# Side-chain substitutions in a minibinder against a Geodermatophilaceae polyketide cyclase

An arginine stands out among the leucine and valine side chains of this site on a polyketide cyclase from Geodermatophilaceae, offering both a positive charge and a long aliphatic stem.

Target sequence: MAKIDTSIEVNASREQVFEALTDLDLLPVWSTITVETHGTPRKPIEEGDTFVQTLRVLGRNLESTWGVTQLQRPQRVSYSSEAPGGGMLRMVQTVEEADGGSRVVVELDYELPGGLVGELFDSAYAERRNERELEHSLHNLKELIEARASR

Starting minibinder, 94 residues: DEYEDALELYEALKELKESIDGDPEELFDAIFDVAETLYYKDGDYSLFFVFLQFADYAENFDNLSDEEKKKFKRILRKFVEEELEELEEELEEQ

Folding the sequences together gives this model.
Amino acid sequence: MAKIDTSIEVNASREQVFEALTDLDLLPVWSTITVETHGTPRKPIEEGDTFVQTLRVLGRNLESTWGVTQLQRPQRVSYSSEAPGGGMLRMVQTVEEADGGSRVVVELDYELPGGLVGELFDSAYAERRNERELEHSLHNLKELIEARASR
Amino acid sequence: DEYEDALELYEALKELKESIDGDPEELFDAIFDVAETLYYKDGDYSLFFVFLQFADYAENFDNLSDEEKKKFKRILRKFVEEELEELEEELEEQ
Repeated sequence: MAKIDTSIEVNASREQVFEALTDLDLLPVWSTITVETHGTPRKPIEEGDTFVQTLRVLGRNLESTWGVTQLQRPQRVSYSSEAPGGGMLRMVQTVEEADGGSRVVVELDYELPGGLVGELFDSAYAERRNERELEHSLHNLKELIEARASR
Repeated sequence: DEYEDALELYEALKELKESIDGDPEELFDAIFDVAETLYYKDGDYSLFFVFLQFADYAENFDNLSDEEKKKFKRILRKFVEEELEELEEELEEQ
């Protein structure tokens, strides 16, 4: 099992942050890897809702179907993606109170084959790239939320 | 169908094997084609992420040292050959 996580502080209430996070039509605006969303559910989203993302991965497009697996307003939402054969990719987003605003924590969990090419790449180069993409996305999210809150 | 999915993966891996010593852009495309096939056909994301990592390294191939390039190609070839062997056994059982 592999896990990538990143966080950012946002100068807005948890409710403002959580509303933006769960507005699935905003994903293409802030997520650097989301080209578009479609099939998005009626707002506000609920556990069991599904939607489709077109993701950009290394310059190529892949379609991914996601479901809302856990929802605890305004502090936590979990999504999973089902592969055609039943494999799972899980993302957990947590909104914590922080001095002067909120902190968003994003975790991505997935399974890697055990004992394969673990030492092929002594550096975690791919994980650093994915972490940078997530950091950039969270920075975009911060700018989006703070711009909306100042209006 | 499982047979057609295995055949598609087999053909993608054969193409990748032929591309290992070729142009880096062609190599990246061949690796990503395998990853994409795994993503839609294999239901287990494990191999998809392995080949996505290979694709990431191939995207930056020119920035690798000569030793890193040799190690990358050697390990990729071994992995591809092992997967082809497993698929050949699977396809023969059909």

All structures and outcomes here came from computationally predicting and rating the interface, not from measurement.

In the starting design, binder helix 2 lay against that arginine, Arg60, and its target neighbours Val57, Leu58 and Leu62. Helix 3 reached from these hydrophobic residues to target Phe121 and Arg129, while helix 4 covered target Leu116, Val117 and Leu120. Each trial altered the running best and was compared with it.

## Trial 1: F48I, D56F, Y57M, N60Q

Together, F48I, D56F, Y57M and N60Q in helix 3 were computed to be unfavorable. Binder Ile48 lost the phenylalanine's contact with target Leu62. Binder Phe56 reached target Ala126 but gave up the salt bridge to Arg129. Binder Met57 still met target Phe121, and position 60 exchanged its hydrogen bond to target Tyr125 for packing. Any of these losses may have contributed, and the starting design was retained.

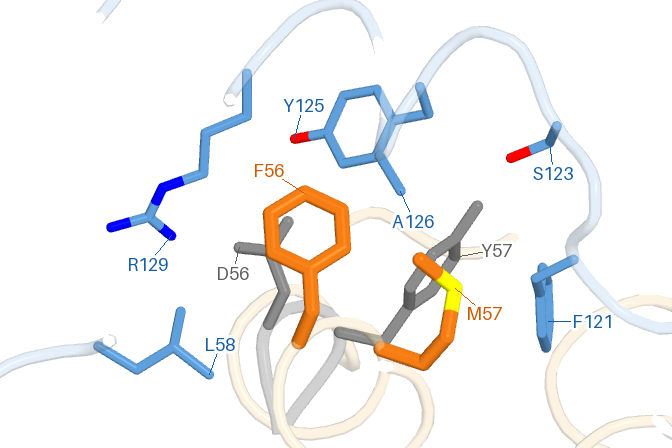
D56F and Y57M near target Leu58, Phe121, Tyr125 and Arg129, with old side chains gray, new ones orange and target residues blue. Throughout, dashed lines are the polar contacts of just the one model drawn; only those that persist from model to model count as bonds in the text.

## Trial 2: F32Y, F48Y, F49V, I75E

With F32Y, F48Y, F49V and I75E, the design was far less likely to bind, by the model, and was dropped. The original phenylalanines had covered hydrophobic target residues including Leu58, Leu62 and Leu89, while binder Ile75 rested on target Leu120. The variant could not be placed reliably, so its contacts are unknown. Adding hydroxyls and a charge to a nonpolar face plausibly made burial costly.

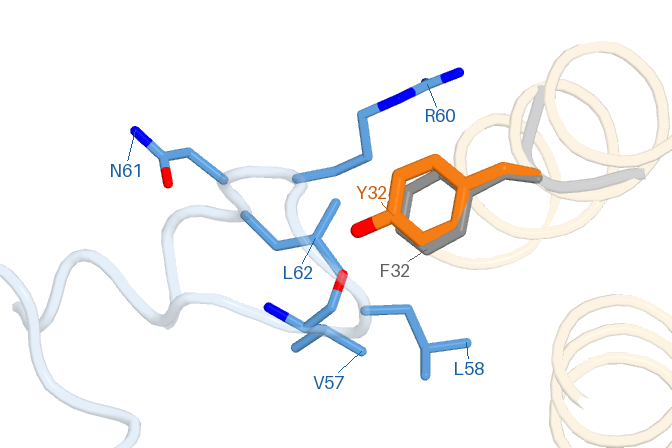
F32Y beside target Val57, Leu58, Arg60 and Leu62, with the variant laid onto the earlier design's pose.

## Trial 3: E59Q

E59Q was computed to be favorable and entered the running best. In helix 3, binder Glu59 had formed a salt bridge with target Arg129; glutamine instead hydrogen-bonded to the backbone of target Leu58. An amide can donate a hydrogen bond where a carboxylate cannot, which may explain the gain despite binder Tyr45 and Phe49 losing some contacts.

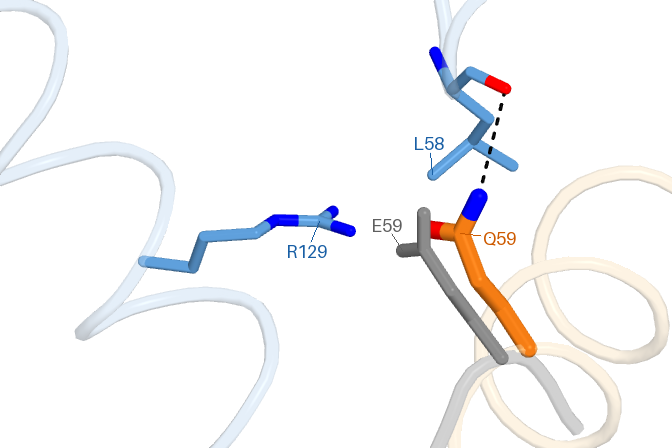
E59Q with target Leu58 and Arg129.

## Trial 4: F32Y, S46N, L52I, F54L

The model rated a variant carrying F32Y, S46N, L52I and F54L less likely to bind, and it was set aside. Binder Tyr32 traded broad packing around target Arg60 for a hydrogen bond to the Leu58 backbone, while binder Gln59 lost its own bond there. Binder Asn46 bonded to the backbone of target Gly85, position 52 kept its partners, and position 54 shifted from target Phe121 to Leu120. The new polar contacts perhaps failed to repay the lost packing.

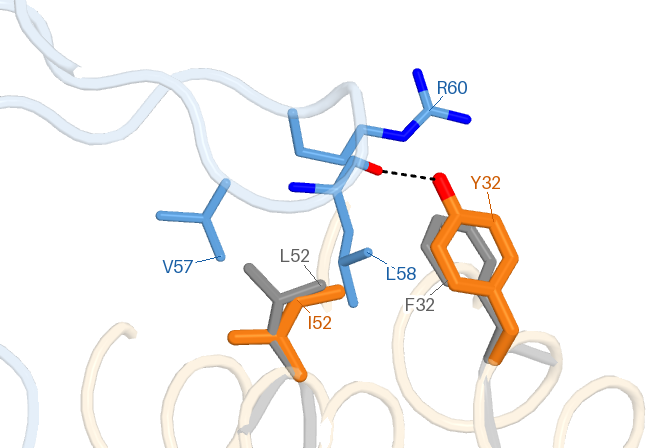
F32Y and L52I near target Val57, Leu58 and Arg60, with the old binder laid onto the new pose.

## Trial 5: E68K

E68K left the computed likelihood of binding about the same and was not kept. In helix 4, binder Glu68 had made no persistent contact, and lysine only grazed target Leu120, which binder Phe72 now also met. The position was probably too peripheral for charge reversal to matter.

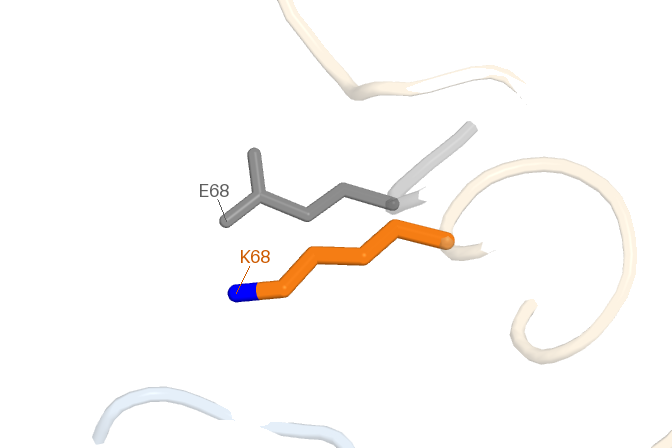
E68K, with no target residue close enough to be drawn.

## Trial 6: F32W, Q53A, Y57V, L91M

F32W, Q53A, Y57V and L91M made binding more likely, by the model, and all were carried forward. Binder Trp32 laid its larger ring against target Val57, Arg60 and Leu62. Binder Ala53 met target Pro113, whereas glutamine had only brushed the surface. The binder's Val57 preserved contact with target Phe121, and position 91 stayed off the interface.

Binder Phe54 and Phe72 gained packing, although binder Asp33 lost its salt bridge to target Arg60. A broader ring on helix 2 and smaller side chains on helix 3 may have improved the fit, but no substitution was isolated.

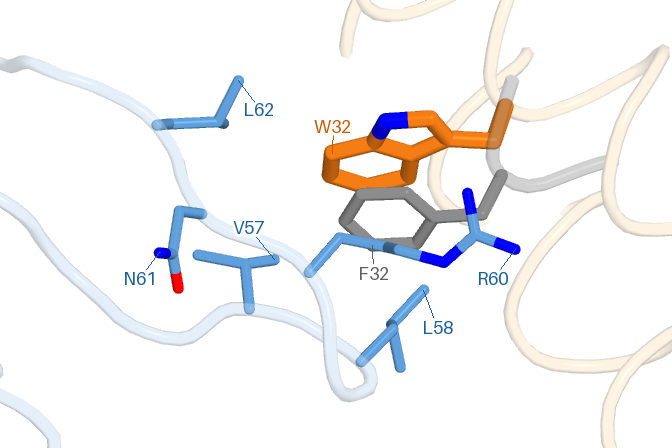
F32W with target Val57, Leu58, Arg60 and Leu62.

## Trial 7: D29L, E36R, I75V, F79L

The combination of D29L, E36R, I75V and F79L was computed to be strongly unfavorable and was discarded. Binder Leu29 could not reproduce the aspartate's salt bridge to target Arg60, and binder Leu79 lost the phenylalanine's contact with target Leu116. Position 36 remained marginal, while binder Val75 still met target Leu116 and Leu120. The missing charge pair and ring are plausible causes.

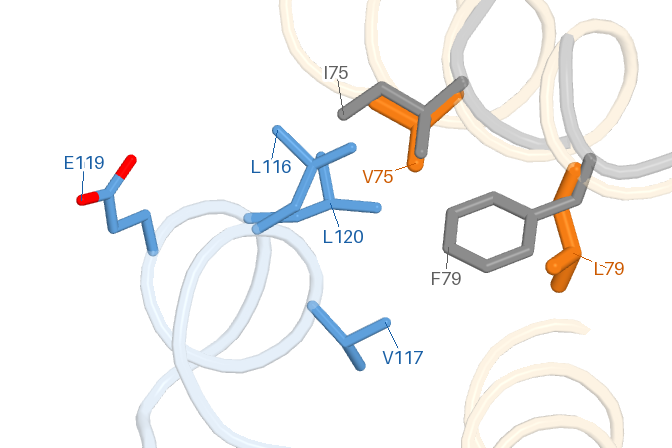
I75V and F79L near target Leu116, Val117 and Leu120.

## Trial 8: F28N, A53M, F54M, F79L

Modelled binding became much less likely with F28N, A53M, F54M and F79L, so none was retained. The methionines added contacts with target Phe121 and Leu120. However, binder Asn28 lost target Leu58 and scarcely reached Arg60, and binder Leu79 again missed target Leu116. Extra reach from helix 3 apparently could not compensate for rings removed elsewhere.

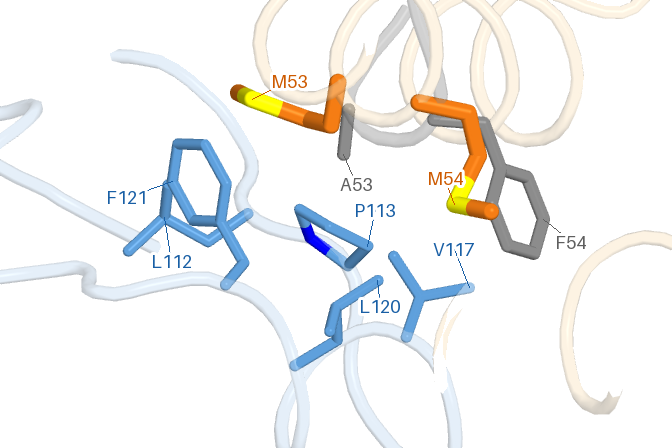
A53M and F54M beside target Pro113, Val117, Leu120 and Phe121.

## Trial 9: F28Q, D56Y, E68V, K71R

F28Q, D56Y, E68V and K71R were computed to be highly unfavorable, leaving the running best unchanged. Position 28 again lost target Leu58. Binder Tyr56 gained packing and a hydrogen bond to target Asn130 but forfeited the Arg129 salt bridge. Binder Arg71 kept the charge pair with target Glu119 without the lysine's packing on Leu120, and position 68 stayed peripheral. As in trial 1, a ring at position 56 may have been a poor exchange for an acid.

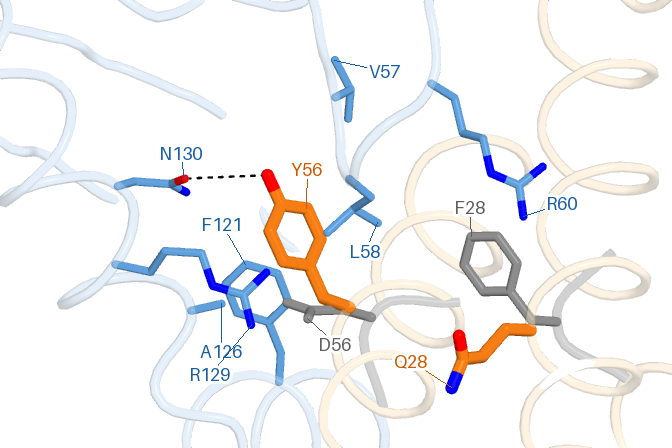
D56Y and F28Q with target Leu58, Arg60, Arg129 and Asn130.

## Trial 10: L52I

Alone, L52I was computed to be roughly neutral and was not adopted. Binder Leu52 in helix 3 had touched target Val57 and Leu58, whereas isoleucine reached only Leu58. This suggests some tolerance for a differently branched hydrophobic residue.

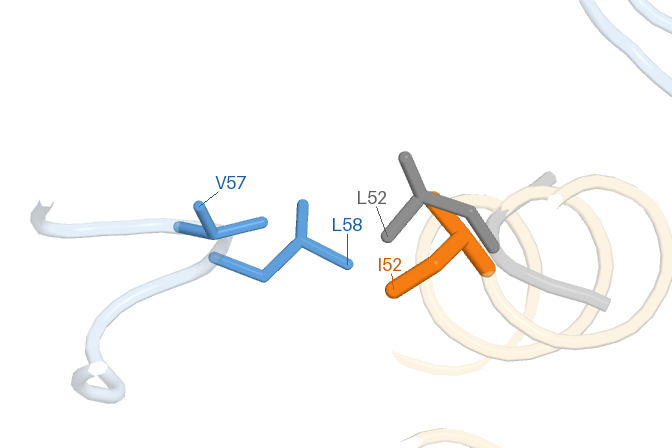
L52I beside target Val57 and Leu58.

## Trial 11: S46E

S46E produced a design more likely to bind, by the model, and it became the running best. Binder Ser46, early in helix 3, had lightly touched target Glu111. Glutamate put a negative charge close to that same acid, which would ordinarily be repulsive. The contacts do not explain the gain.

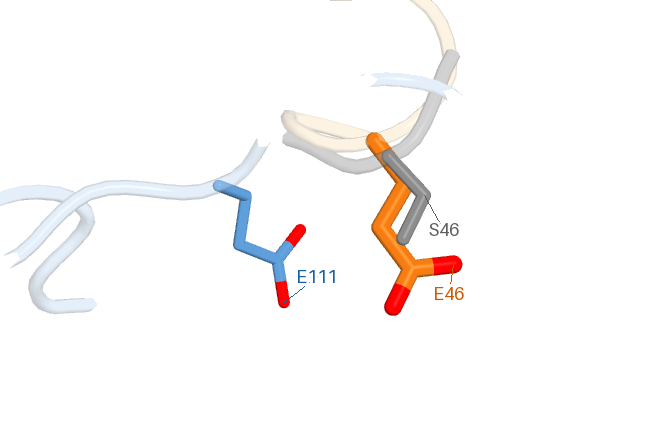
S46E with target Glu111.

## Trial 12: Y45F, E46V, L52I, L87A

Introducing Y45F, E46V, L52I and L87A was computed to be very unfavorable, and the running best stood. Binder Phe45 kept target Met88 and added Ala83 and Gly87, while binder Val46 met target Pro113. Position 52 lost target Val57, as in the neutral trial 10, and position 87 remained off the interface. Binder Ala53 and Phe54 also lost packing. Removing Glu46 or weakening the binder's own fold might have contributed, but the contacts leave the size of the drop unexplained.

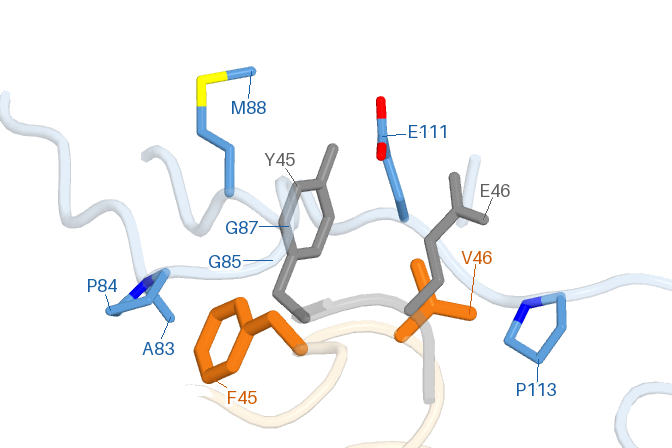
Y45F and E46V near target Ala83, Met88, Glu111 and Pro113.

## Trial 13: D29S, E36A, E46P, Q59L

By the model, D29S, E36A, E46P and Q59L left the design far less likely to bind; they were dropped. Binder Ser29 reduced the salt bridge with target Arg60 to a hydrogen bond. Binder Leu59 still lay against target Leu58, but its side chain could not bond to the backbone. Binder Ala36 lost only glancing contacts, and Pro46 skimmed target Glu111. Weaker polar pairing and the removal of earlier favorable substitutions may have acted together.

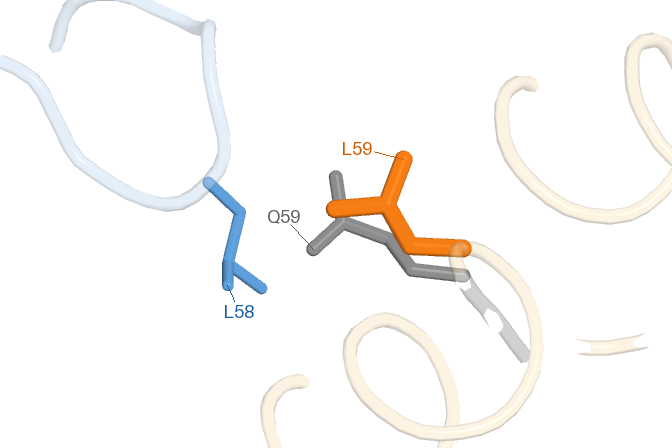
Q59L beside target Leu58.

## Trial 14: F28I

F28I by itself was computed to be strongly unfavorable and was not kept. In helix 2, binder Phe28 had covered target Leu58 and Arg60; isoleucine only brushed the arginine. Binder Tyr39 also lost its hydrogen bond to target Ser64. Since asparagine and glutamine had shed the same packing, the position seems to need the ring's reach and flat face, beyond hydrophobicity alone.

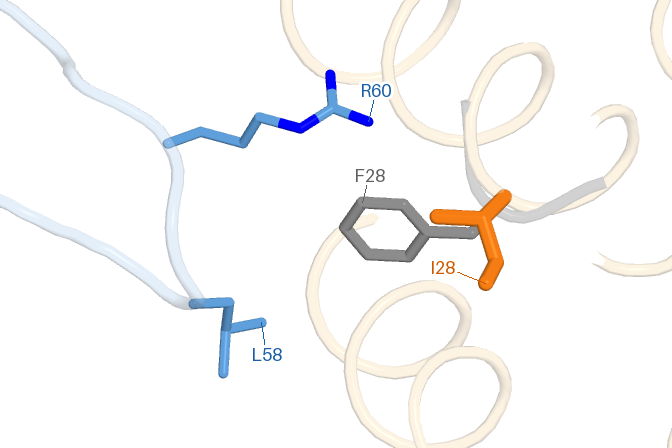
F28I with target Leu58 and Arg60.

## Trial 15: Y39M

Y39M sharply lowered the modelled likelihood of binding, so tyrosine stayed. From helix 2, binder Tyr39 had rested against target Leu62, Glu63 and Met88 while hydrogen-bonding to Ser64 and the Glu63 backbone. Methionine merely lay against Ser64, and binder Leu52 lost target Leu58. A flexible thioether apparently could not replace a rigid ring bearing a hydroxyl.

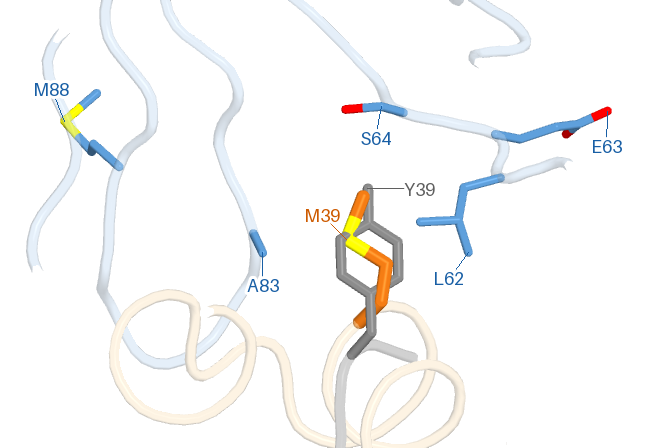
Y39M near target Leu62, Glu63, Ser64 and Met88.

## Trial 16: K78W

The substitution K78W was computed to be unfavorable and was left out. Binder Lys78 in helix 4 had just reached target Leu116, and tryptophan found no lasting partner. The hydrogen bond from binder Tyr39 to target Ser64 disappeared, but the local contacts offer no clear explanation.

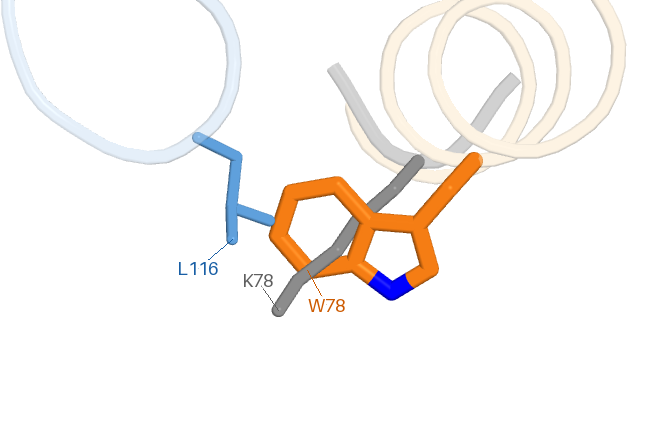
K78W with target Leu116.

## Trial 17: W32E, F48W, L52M, F72I

A design with W32E, F48W, L52M and F72I was much less likely to bind, by the model, and was discarded. The replaced residues had covered target Val57, Leu58, Arg60, Leu62, Met88 and Leu120. No dependable arrangement of the complex emerged. Glutamate at position 32 may have suited its hydrophobic surroundings poorly despite the nearby arginine, although the other substitutions could also have disrupted packing.

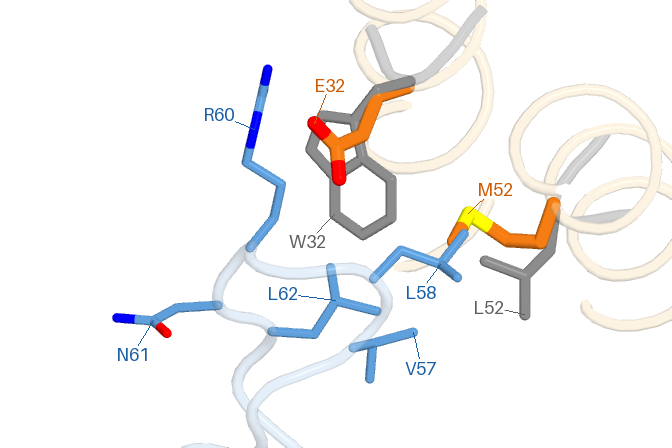
W32E and L52M near target Val57, Leu58, Arg60 and Leu62, with the variant laid onto the earlier design's pose.

## The final design and what the predictions favor

The overall best came from trial 11 and carried F32W, S46E, Q53A, Y57V, E59Q and L91M. Its interface was confidently predicted, and it was far more likely to bind than the start, by the model.

Final sequence: DEYEDALELYEALKELKESIDGDPEELFDAIWDVAETLYYKDGDYELFFVFLAFADVAQNFDNLSDEEKKKFKRILRKFVEEELEELEEEMEEQ

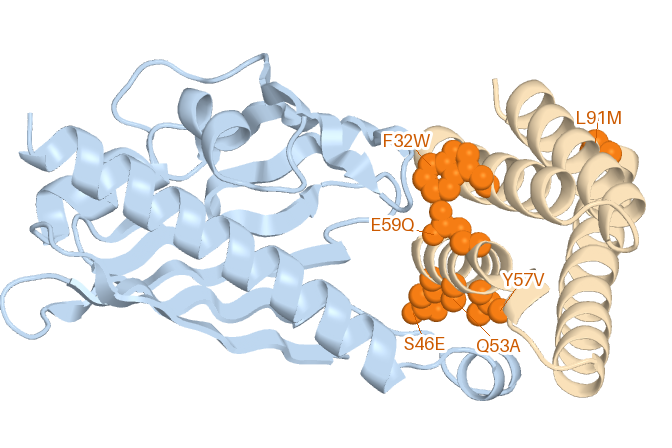
The final complex, with the target pale blue, the binder pale orange and side chains that differ from the start as orange spheres.

The predictions favor aromatic side chains along the target stretch from Val57 to Ser64. Single substitutions support binder Phe28 over target Leu58 and Arg60, and binder Tyr39 for combined packing and hydrogen bonding. They also support glutamine at binder position 59, beside the target backbone, and glutamate at 46, for reasons that remain unclear.

Less directly, grouped substitutions favor binder Trp32 together with compact residues at 53 and 57. They also favor aspartates at 29 and 56, facing target Arg60 and Arg129, and the hydrophobic cover provided by binder Phe48, Phe49, Phe54, Ile75 and Phe79.

The predictions argue against replacing the rings at 28 and 39, and, more tentatively, against adding polar groups to the hydrophobic face or trading the aspartates' salt bridges for bulk. Additional contacts alone did not reliably improve predicted binding.